The target was the HTH-type transcriptional activator RhaS from Marinomonas spartinae.

Target sequence: MGEGSVRVNQVPAVLTLPPVWQVSQVMSQTIMLVKRYIEENYRESINLDSLGGLVGLTRYSLAKQFRQQVGVSPYQYVCLVRIKNAQSLMKQGERPTDIASAVGFFDQSHLAKHFKRLCGVTPSQYREQFCKHV

Starting minibinder sequence: MPPSPSEIRRRRNEREDRRRAAEFFIHQIRNVIKNIRKLREEKKTGGISGDEFEQDVRSEAHIVLFLTDNPYHKIILIEVVLELVSQ

Backbone model:
Amino acid sequence: MGEGSVRVNQVPAVLTLPPVWQVSQVMSQTIMLVKRYIEENYRESINLDSLGGLVGLTRYSLAKQFRQQVGVSPYQYVCLVRIKNAQSLMKQGERPTDIASAVGFFDQSHLAKHFKRLCGVTPSQYREQFCKHV
Amino acid sequence: MPPSPSEIRRRRNEREDRRRAAEFFIHQIRNVIKNIRKLREEKKTGGISGDEFEQDVRSEAHIVLFLTDNPYHKIILIEVVLELVSQ
């Protein structure tokens, strides 16, 4: 009988964010390109004015549309991508002092500030309590 | 056919990885709860508008959704956020 199985590979509708919190159903090609550019170039310095210029938007229009369609600001997205990659490097056993520059943060203090803000724990706490070391 | 020693180690490592991910997710959930409760107080006292509250809650949820790979953890996060907003 199939009636006793839950479709675990699908997110039930009740578990999606409320409509007011959902990102745009259709991500514009412009915002999709900016998002991908950030995902591919997060290690480098990213300037929002320059990024807007590449896609024909002002800095403010880019920020507004990006937040509407992606769910967070472009700056927050850069930090999120960097932090997720920092977590991956920590799982691989990379030294904390090498990770900040490797993922595009200015220094270890800059990494630690954003890591704490976004993850709720320090990089040291994450590494020691939640990361497997070789 | 019993698993090989290398397969036993791999399965153990995967269980440990899942356990550590769950422990981290619990910390993420605590942080989301704290942040959304703060946003509710700011809304209640007039420090942010209803629209600002909705956008900020959305951003908090998206941050953890982005950092979380486990689909069951995503389900739990959504349920927690919905409960906090309804209070």
């Amino acid at each position: 009988m199939g009636e006793g199985s839950v479709r675990v590979n699908q997110v039930p509708a009740v578990l999606t964010l409320p409509p007011v919190w959902q990102v745009s159903q259709v991500m514009s090609q412009t915002i999709m390109l900016v998002k991908r550019y950030i995902e591919e170039n997060y290690r480098e310095s990213i300037n929002l004015d320059s990024l807007g210029g590449l896609v024909g938007l002002t800095r403010y229009s880019l920020a507004k549309q990006f937040r509407q369609q992606v769910g967070v600001s472009p700056y927050q997205y850069v930090c999120l991508v960097r932090i997720k990659n920092a977590q991956s490097l920590m799982k691989q056993g990379e030294r904390p002092t090498d990770i900040a520059s490797a993922v595009g943060f200015f220094d270890q203090s800059h990494l630690a500030k954003h890591f704490k803000r976004l993850c709720g724990v320090t990089p040291s706490q994450y590494r020691e309590q939640f990361c497997k070391h070789v | 056919m019993p698993p090989s020693p290398s397969e036993i180690r791999r399965r153990r490592n995967e269980r440990e990885d899942r356990r550590r991910a769950a422990e981290f997710f619990i910390h993420q959930i605590r942080n989301v709860i704290k942040n959304i409760r703060k946003l509710r107080e700011e809304k209640k006292t007039g420090g942010i508008s209803g629209d600002e509250f909705e956008q900020d809650v959305r951003s908090e949820a998206h941050i953890v959704l982005f950092l979380t790979d486990n689909p069951y953890h995503k389900i739990i996060l959504i349920e927690v956020v919905l409960e906090l907003v309804s209070q």

All structures and binding effects described here are model predictions, not experimental findings.

## Step 1: Q28E and L82Q

Predicted binding by the Q28E/L82Q variant resembled that of the template, which was the starting design. Binder Q28 had only grazed target C119, and E28 made no stable contact. In helix 3, L82 had rested against target P18, whereas the polar Q82 merely brushed target P19 and V20. Neither original side chain seemed essential, and the template was kept.

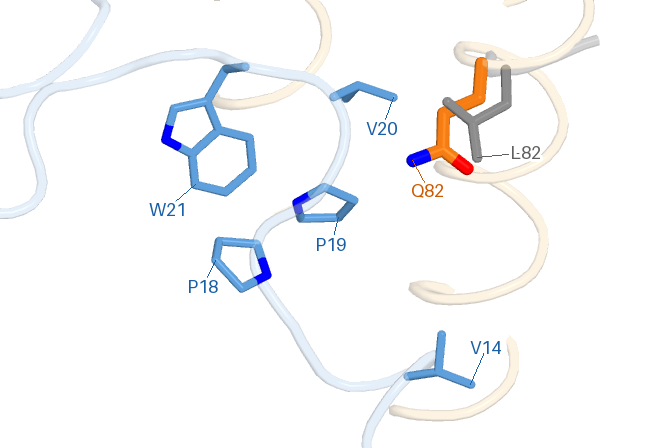
L82Q beside target P18, P19 and V20, with the old side chain gray, the new one orange and target residues blue. Throughout, dashed lines are the polar contacts of just the one model drawn; only those that persist from model to model count as bonds in the text.

## Step 2: L67N and V85L

Together, L67N and V85L reduced predicted binding and were dropped. Binder L67, in helix 2, had packed against target L80 and K84, which N67 only skimmed. L85 lost the contact V85 had made with target W21. A polar amide probably suited the largely nonpolar patch around position 67 poorly, but either substitution could have been responsible.

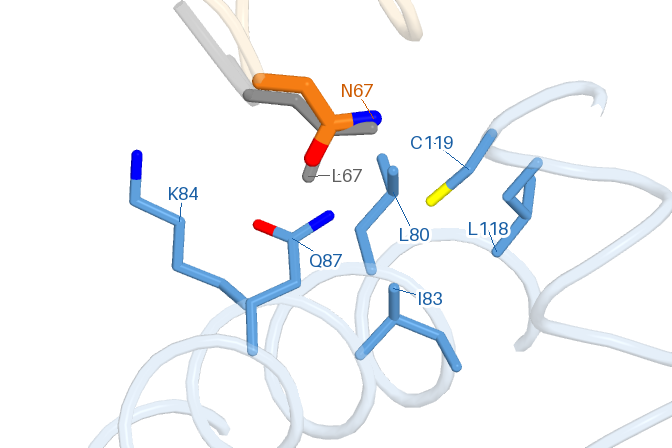
L67N near target L80, K84 and L118.

## Step 3: F24M

The call for F24M was that predicted binding went down. Binder F24, in helix 1, had nestled against target C119, Y126 and F130. Methionine kept these partners and added target V121, so the contacts alone did not explain the decline. A rigid ring may have fitted the aromatic neighbors better than a flexible chain. F24 stayed.

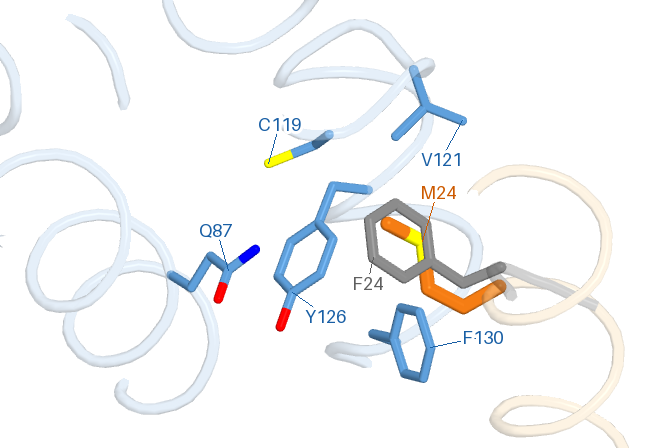
F24M among target C119, V121, Y126 and F130.

## Step 4: I75V

Relative to the template, I75V seemed to leave modelled complex formation unaffected. The shorter valine no longer held the contact between binder helix 3 and target L15, which suggested that this contact contributed little. The substitution was not adopted.

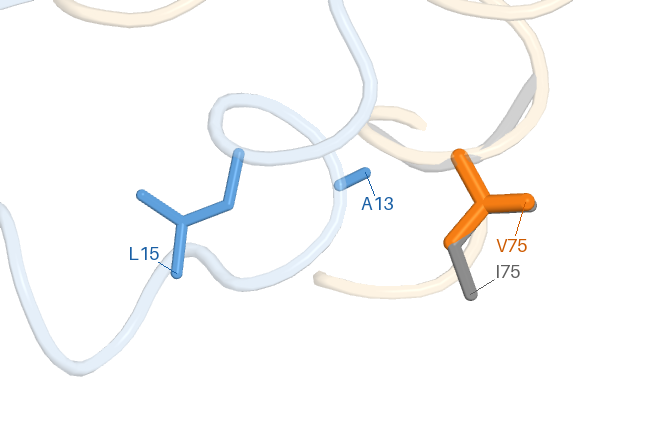
I75V near target A13 and L15.

## Step 5: V57Y

With V57Y, the binder was expected to bind about as strongly as before. Binder V57, in helix 2, had leaned on target W21, while the bulkier tyrosine only grazed target V20. Binder I78 gained contact with target P18, and binder R58 and S59 lost hydrogen bonds to target Q68 and R67, respectively. These changes brought no net benefit, and V57 was retained.

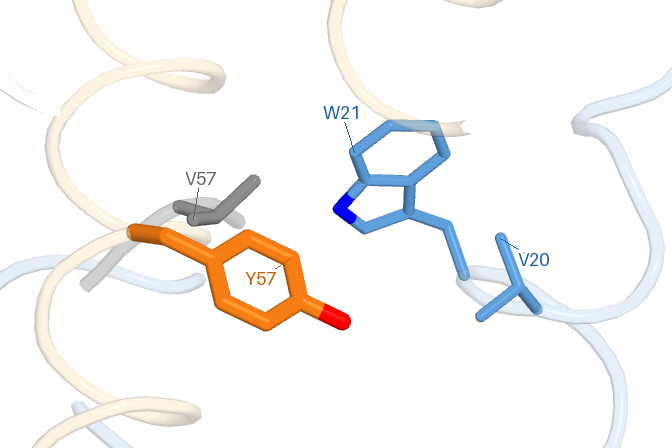
V57Y beside target V20 and W21.

## Step 6: V81E

Predicted binding by the V81E variant trailed that of the template. Binder V81, in helix 3, had packed against target W21. Glutamate lay against target V20 instead, and the pose shifted, separating binder V57 from target W21 and binder L82 from target P18. A charge was probably unwelcome on this hydrophobic stretch, and it was discarded.

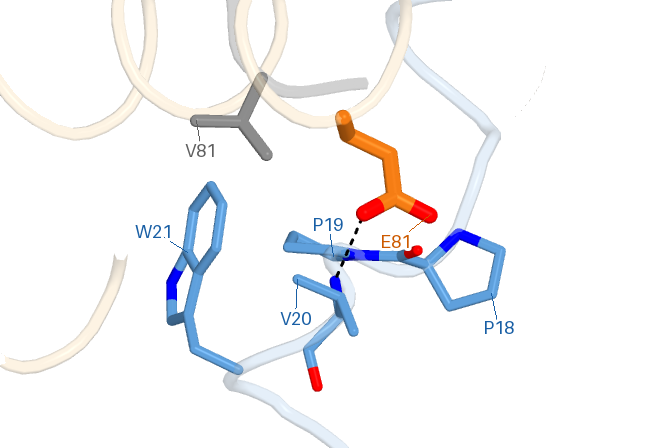
V81E alongside target P18, V20 and W21.

## Step 7: S59K

The effect of S59K was to reduce predicted binding. Binder S59, in helix 2, had hydrogen-bonded to target R67 and the backbone of target G71. Lysine lost both bonds and rested on target V72. The site appeared to prefer a small hydroxyl to a long, positive side chain next to the arginine, so serine stayed.

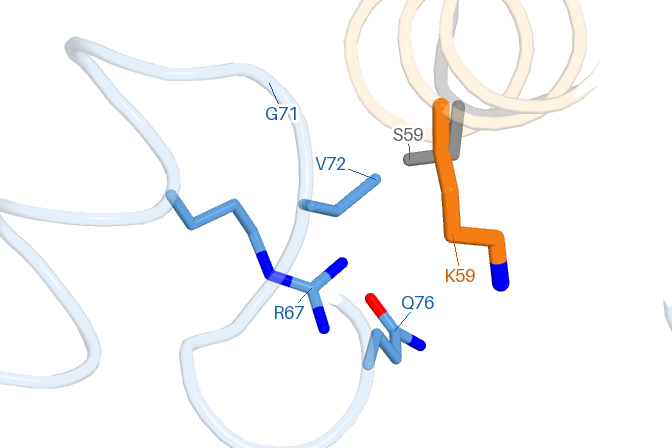
S59K near target R67, G71 and V72.

## Step 8: F66W

For F66W, predicted binding came out flat. Like phenylalanine, tryptophan at this helix 2 position covered target Y77, L80, V81 and K84, although the backbone hydrogen bond to K84 disappeared. The patch seemed to accept a larger aromatic ring without rewarding it, and the template was unchanged.

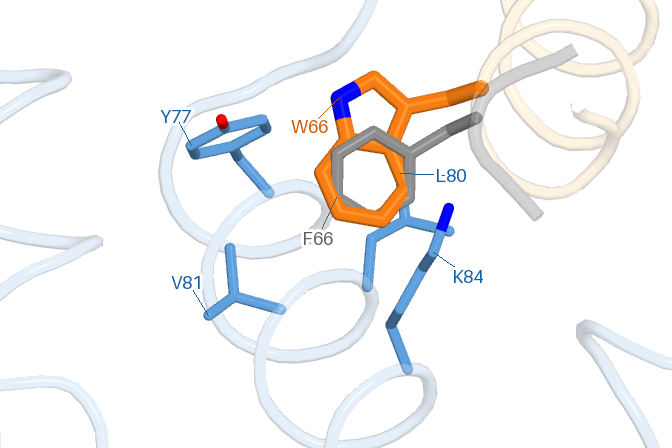
F66W against target Y77, L80, V81 and K84.

## Step 9: R20T and S59R

Relative to the template, R20T with S59R strongly disfavored complex formation in the model. Binder T20 kept the contact with target F130 and added target Q129. Binder R59 replaced the serine's hydrogen bonds with a positive charge close to target R67, and the salt bridge from binder D56 to that arginine was lost. Repulsion was a plausible cause, consistent with S59K, though R20T was not tested alone. Both were dropped.

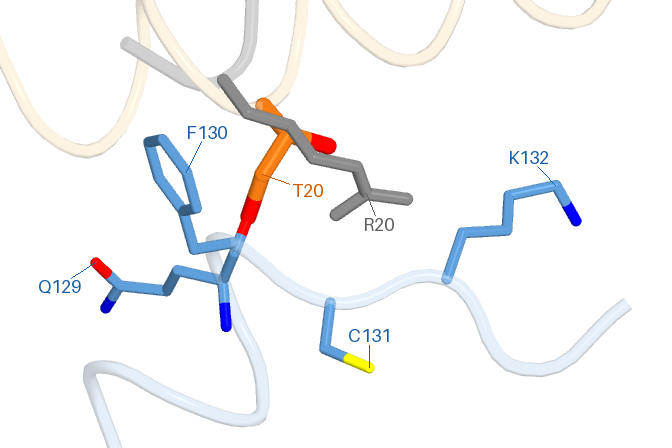
R20T beside target Q129, F130 and K132.

## Step 10: T45N

Carrying T45N, the binder was predicted to bind about as strongly as the template. Neither side chain at this helix 1 position made lasting contact with the target, which fitted the lack of effect. T45 remained.

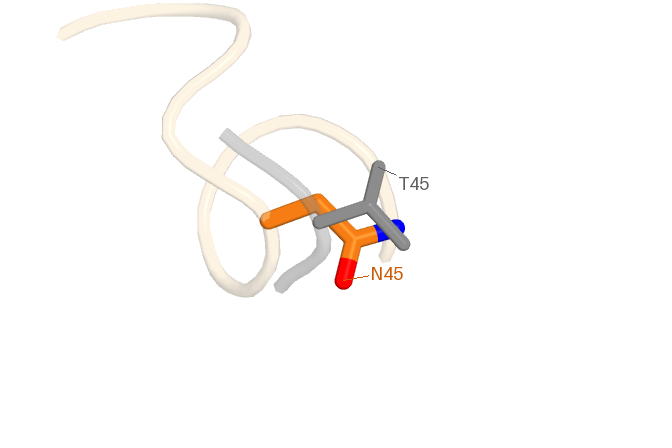
T45N, with no target residue close enough to be drawn.

## Step 11: A61Q and L82A

Predicted binding by the A61Q/L82A variant fell far behind that of the template, and the pair was rejected. Binder A61 had made no stable target contact, while L82 had touched target P18. The variant could not be placed reliably on the target, so its contacts offered no explanation. Glutamine might have crowded the binder's own helices, or alanine might have removed needed bulk.

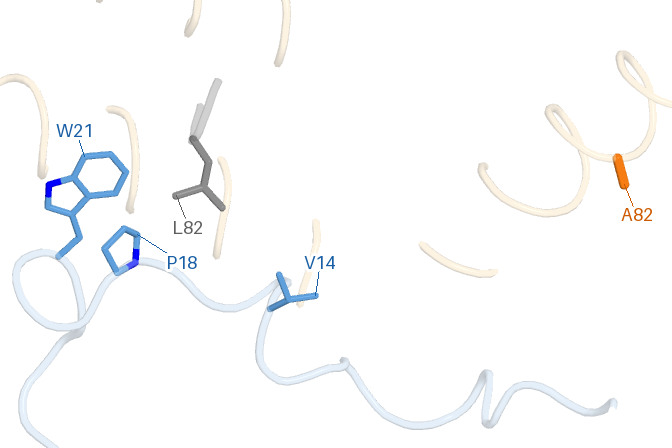
L82A near target V14, P18 and W21, with the variant laid onto the earlier design's pose.

## Step 12: Q28N and R58K

In combination, Q28N and R58K lowered predicted binding. Binder N28 gave up the faint contact with target C119, and binder F24 also lost touch with that cysteine. K58 still lay against target W21 but lacked the arginine's hydrogen bond to the target Q68 backbone. That bond had also vanished without penalty in steps 1 and 5, so the cause remained uncertain. Neither substitution was kept.

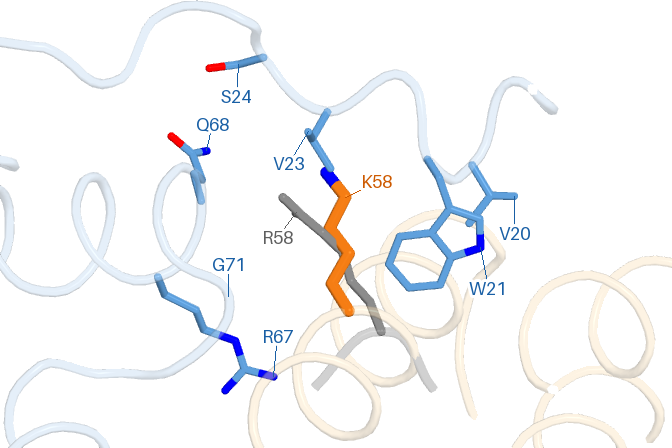
R58K near target W21, R67 and Q68.

## Step 13: I63L

The call for I63L was that predicted binding held level. Leucine preserved the packing of this helix 2 position against target L80 and L118 and also reached target V72. Either branched hydrophobic side chain appeared adequate, and the template kept I63.

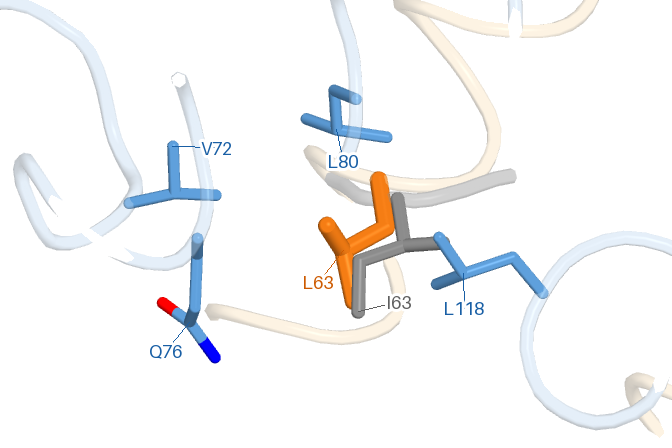
I63L among target V72, L80 and L118.

## Step 14: L67F

Relative to the template, L67F favored modelled complex formation. Binder F67 kept the leucine's contacts with target L80 and K84 and extended to target I83, Q87 and C119. The ring probably filled this largely nonpolar patch more completely, outweighing the loss of the salt bridge between binder D69 and target K84. This variant became the template.

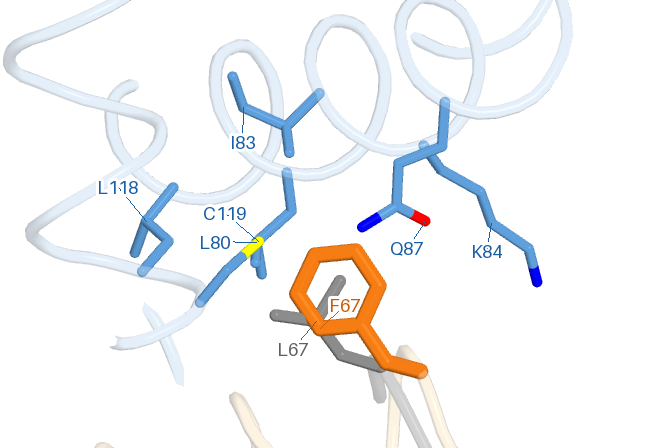
L67F against target L80, I83, K84, Q87 and C119.

## Step 15: R20L and E23I

With R20L and E23I, the binder was expected to bind more strongly. In the template, binder R20 touched target F130 but also sat near the like charge of target K132. L20 and I23 both packed against F130, as their charged predecessors had, and binder H27 gained a hydrogen bond to target Q129. Less repulsion and a more hydrophobic cover for the ring could both have helped, though the substitutions were not separated. Both joined F67 in the template.

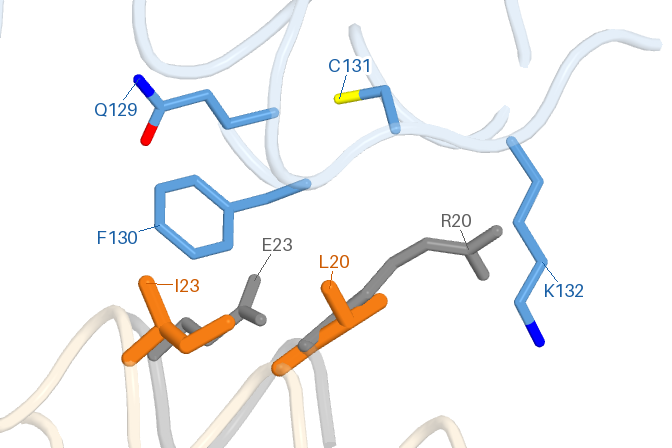
R20L and E23I near target Q129, F130 and K132.

## Step 16: L20F and N35W

Predicted binding by the L20F/N35W variant lagged far behind that of the new template. Binder F20 left target F130 for Q129 and K132, while W35 pressed against target R117, which N35 had only grazed. The pose shifted, and binder I23 lost target F130 while binder H27 lost its bond to target Q129. The added bulk may have displaced helix 1, and both substitutions were dropped.

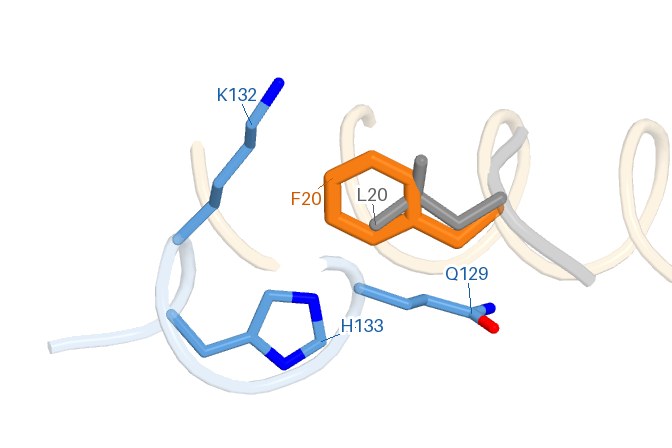
L20F near target Q129, K132 and H133, with the old binder laid onto the new pose.

## Step 17: N13K

In essence, N13K left predicted binding as it was. Neither asparagine nor lysine at this early helix 1 position engaged the target steadily, so the added charge apparently mattered little. It was not carried forward.

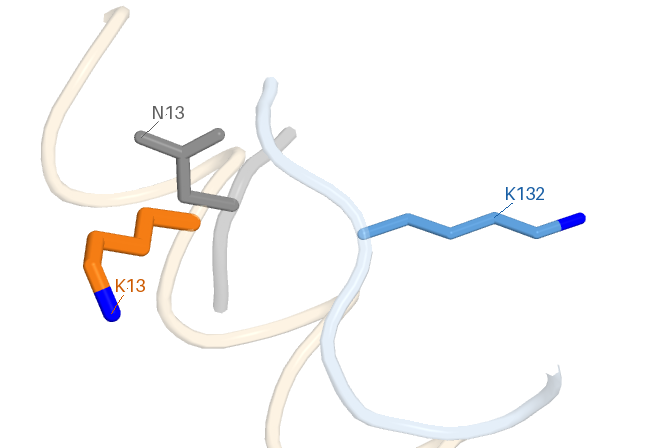
N13K with target K132 nearby.

## Step 18: N35W and H62V

For N35W with H62V, predicted binding was down. Binder W35 found no stable partner this time. Binder H62, in helix 2, had lain against target V23 and G71, whereas the smaller valine touched target V72 instead. The bond from binder H27 to target Q129 was again lost. N35W was common to this step and step 16, but without a test on its own it could not be blamed. The template stood.

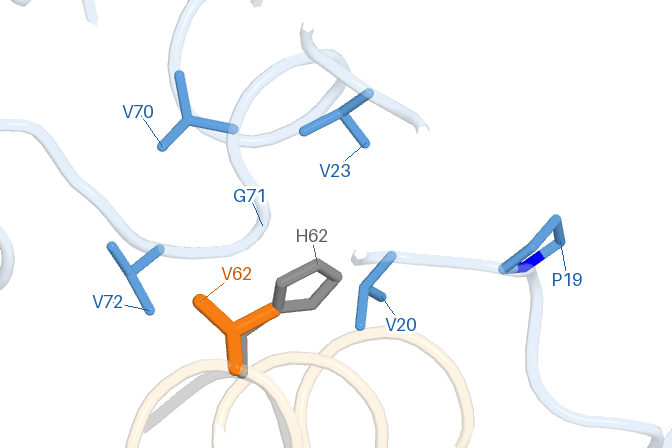
H62V near target V23, G71 and V72.

## Step 19: F24M

Relative to the current template, F24M again disfavored modelled complex formation. Binder M24 retained target C119, Y126 and F130 and added V121, while binder F67 lost contact with target C119. The repeat on a different background supported a preference for the aromatic ring, and F24 was kept.

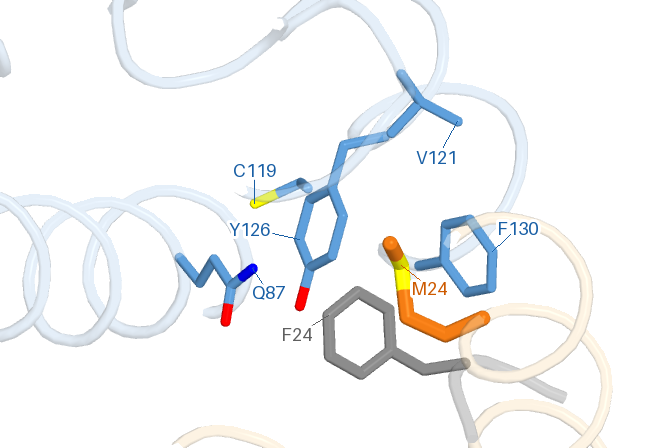
F24M beside target C119, V121, Y126 and F130.

## The final design and what the target favored

The best design was the template from step 15, carrying R20L, E23I and L67F. Its predicted binding far exceeded that of the starting design, and its interface was modelled with confidence.

Final sequence: MPPSPSEIRRRRNEREDRRLAAIFFIHQIRNVIKNIRKLREEKKTGGISGDEFEQDVRSEAHIVLFFTDNPYHKIILIEVVLELVSQ

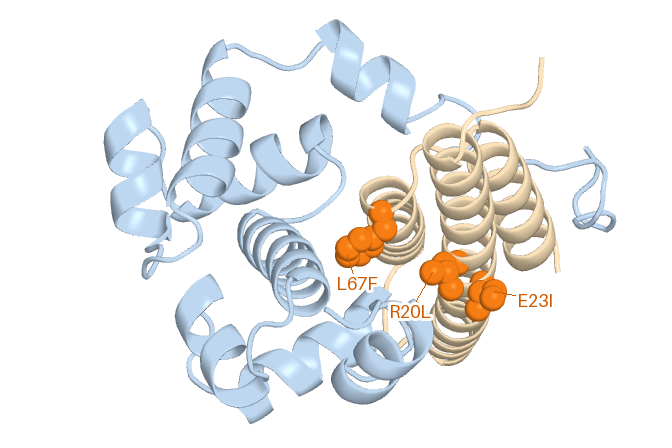
The whole final complex, with the target pale blue, the binder pale orange and side chains that differ from the start as orange spheres.

The predictions favored hydrophobic packing from two binder helices. In helix 1, aliphatic residues at 20 and 23 covered target F130, and phenylalanine was preferred to methionine at 24, against target C119, Y126 and F130. In helix 2, isoleucine or leucine at 63 met target L80 and L118, and phenylalanine or tryptophan at 66 covered target Y77, L80, V81 and K84. Phenylalanine at 67 outperformed leucine, reaching target I83, Q87 and C119.

Polar contacts completed the modelled interface. Binder D56 and S59 engaged target R67, binder H27 bonded to target Q129, and binder N31 to the target R117 backbone. Positions 13, 45 and 75 tolerated the substitutions tried.

The predictions argued against a long, positive side chain at binder position 59 and against glutamate at 81. More tentatively, since they came from paired substitutions, they discouraged a small polar residue at 67, bulky aromatics at 20 and 35, valine at 62, and glutamine at 61 combined with alanine at 82.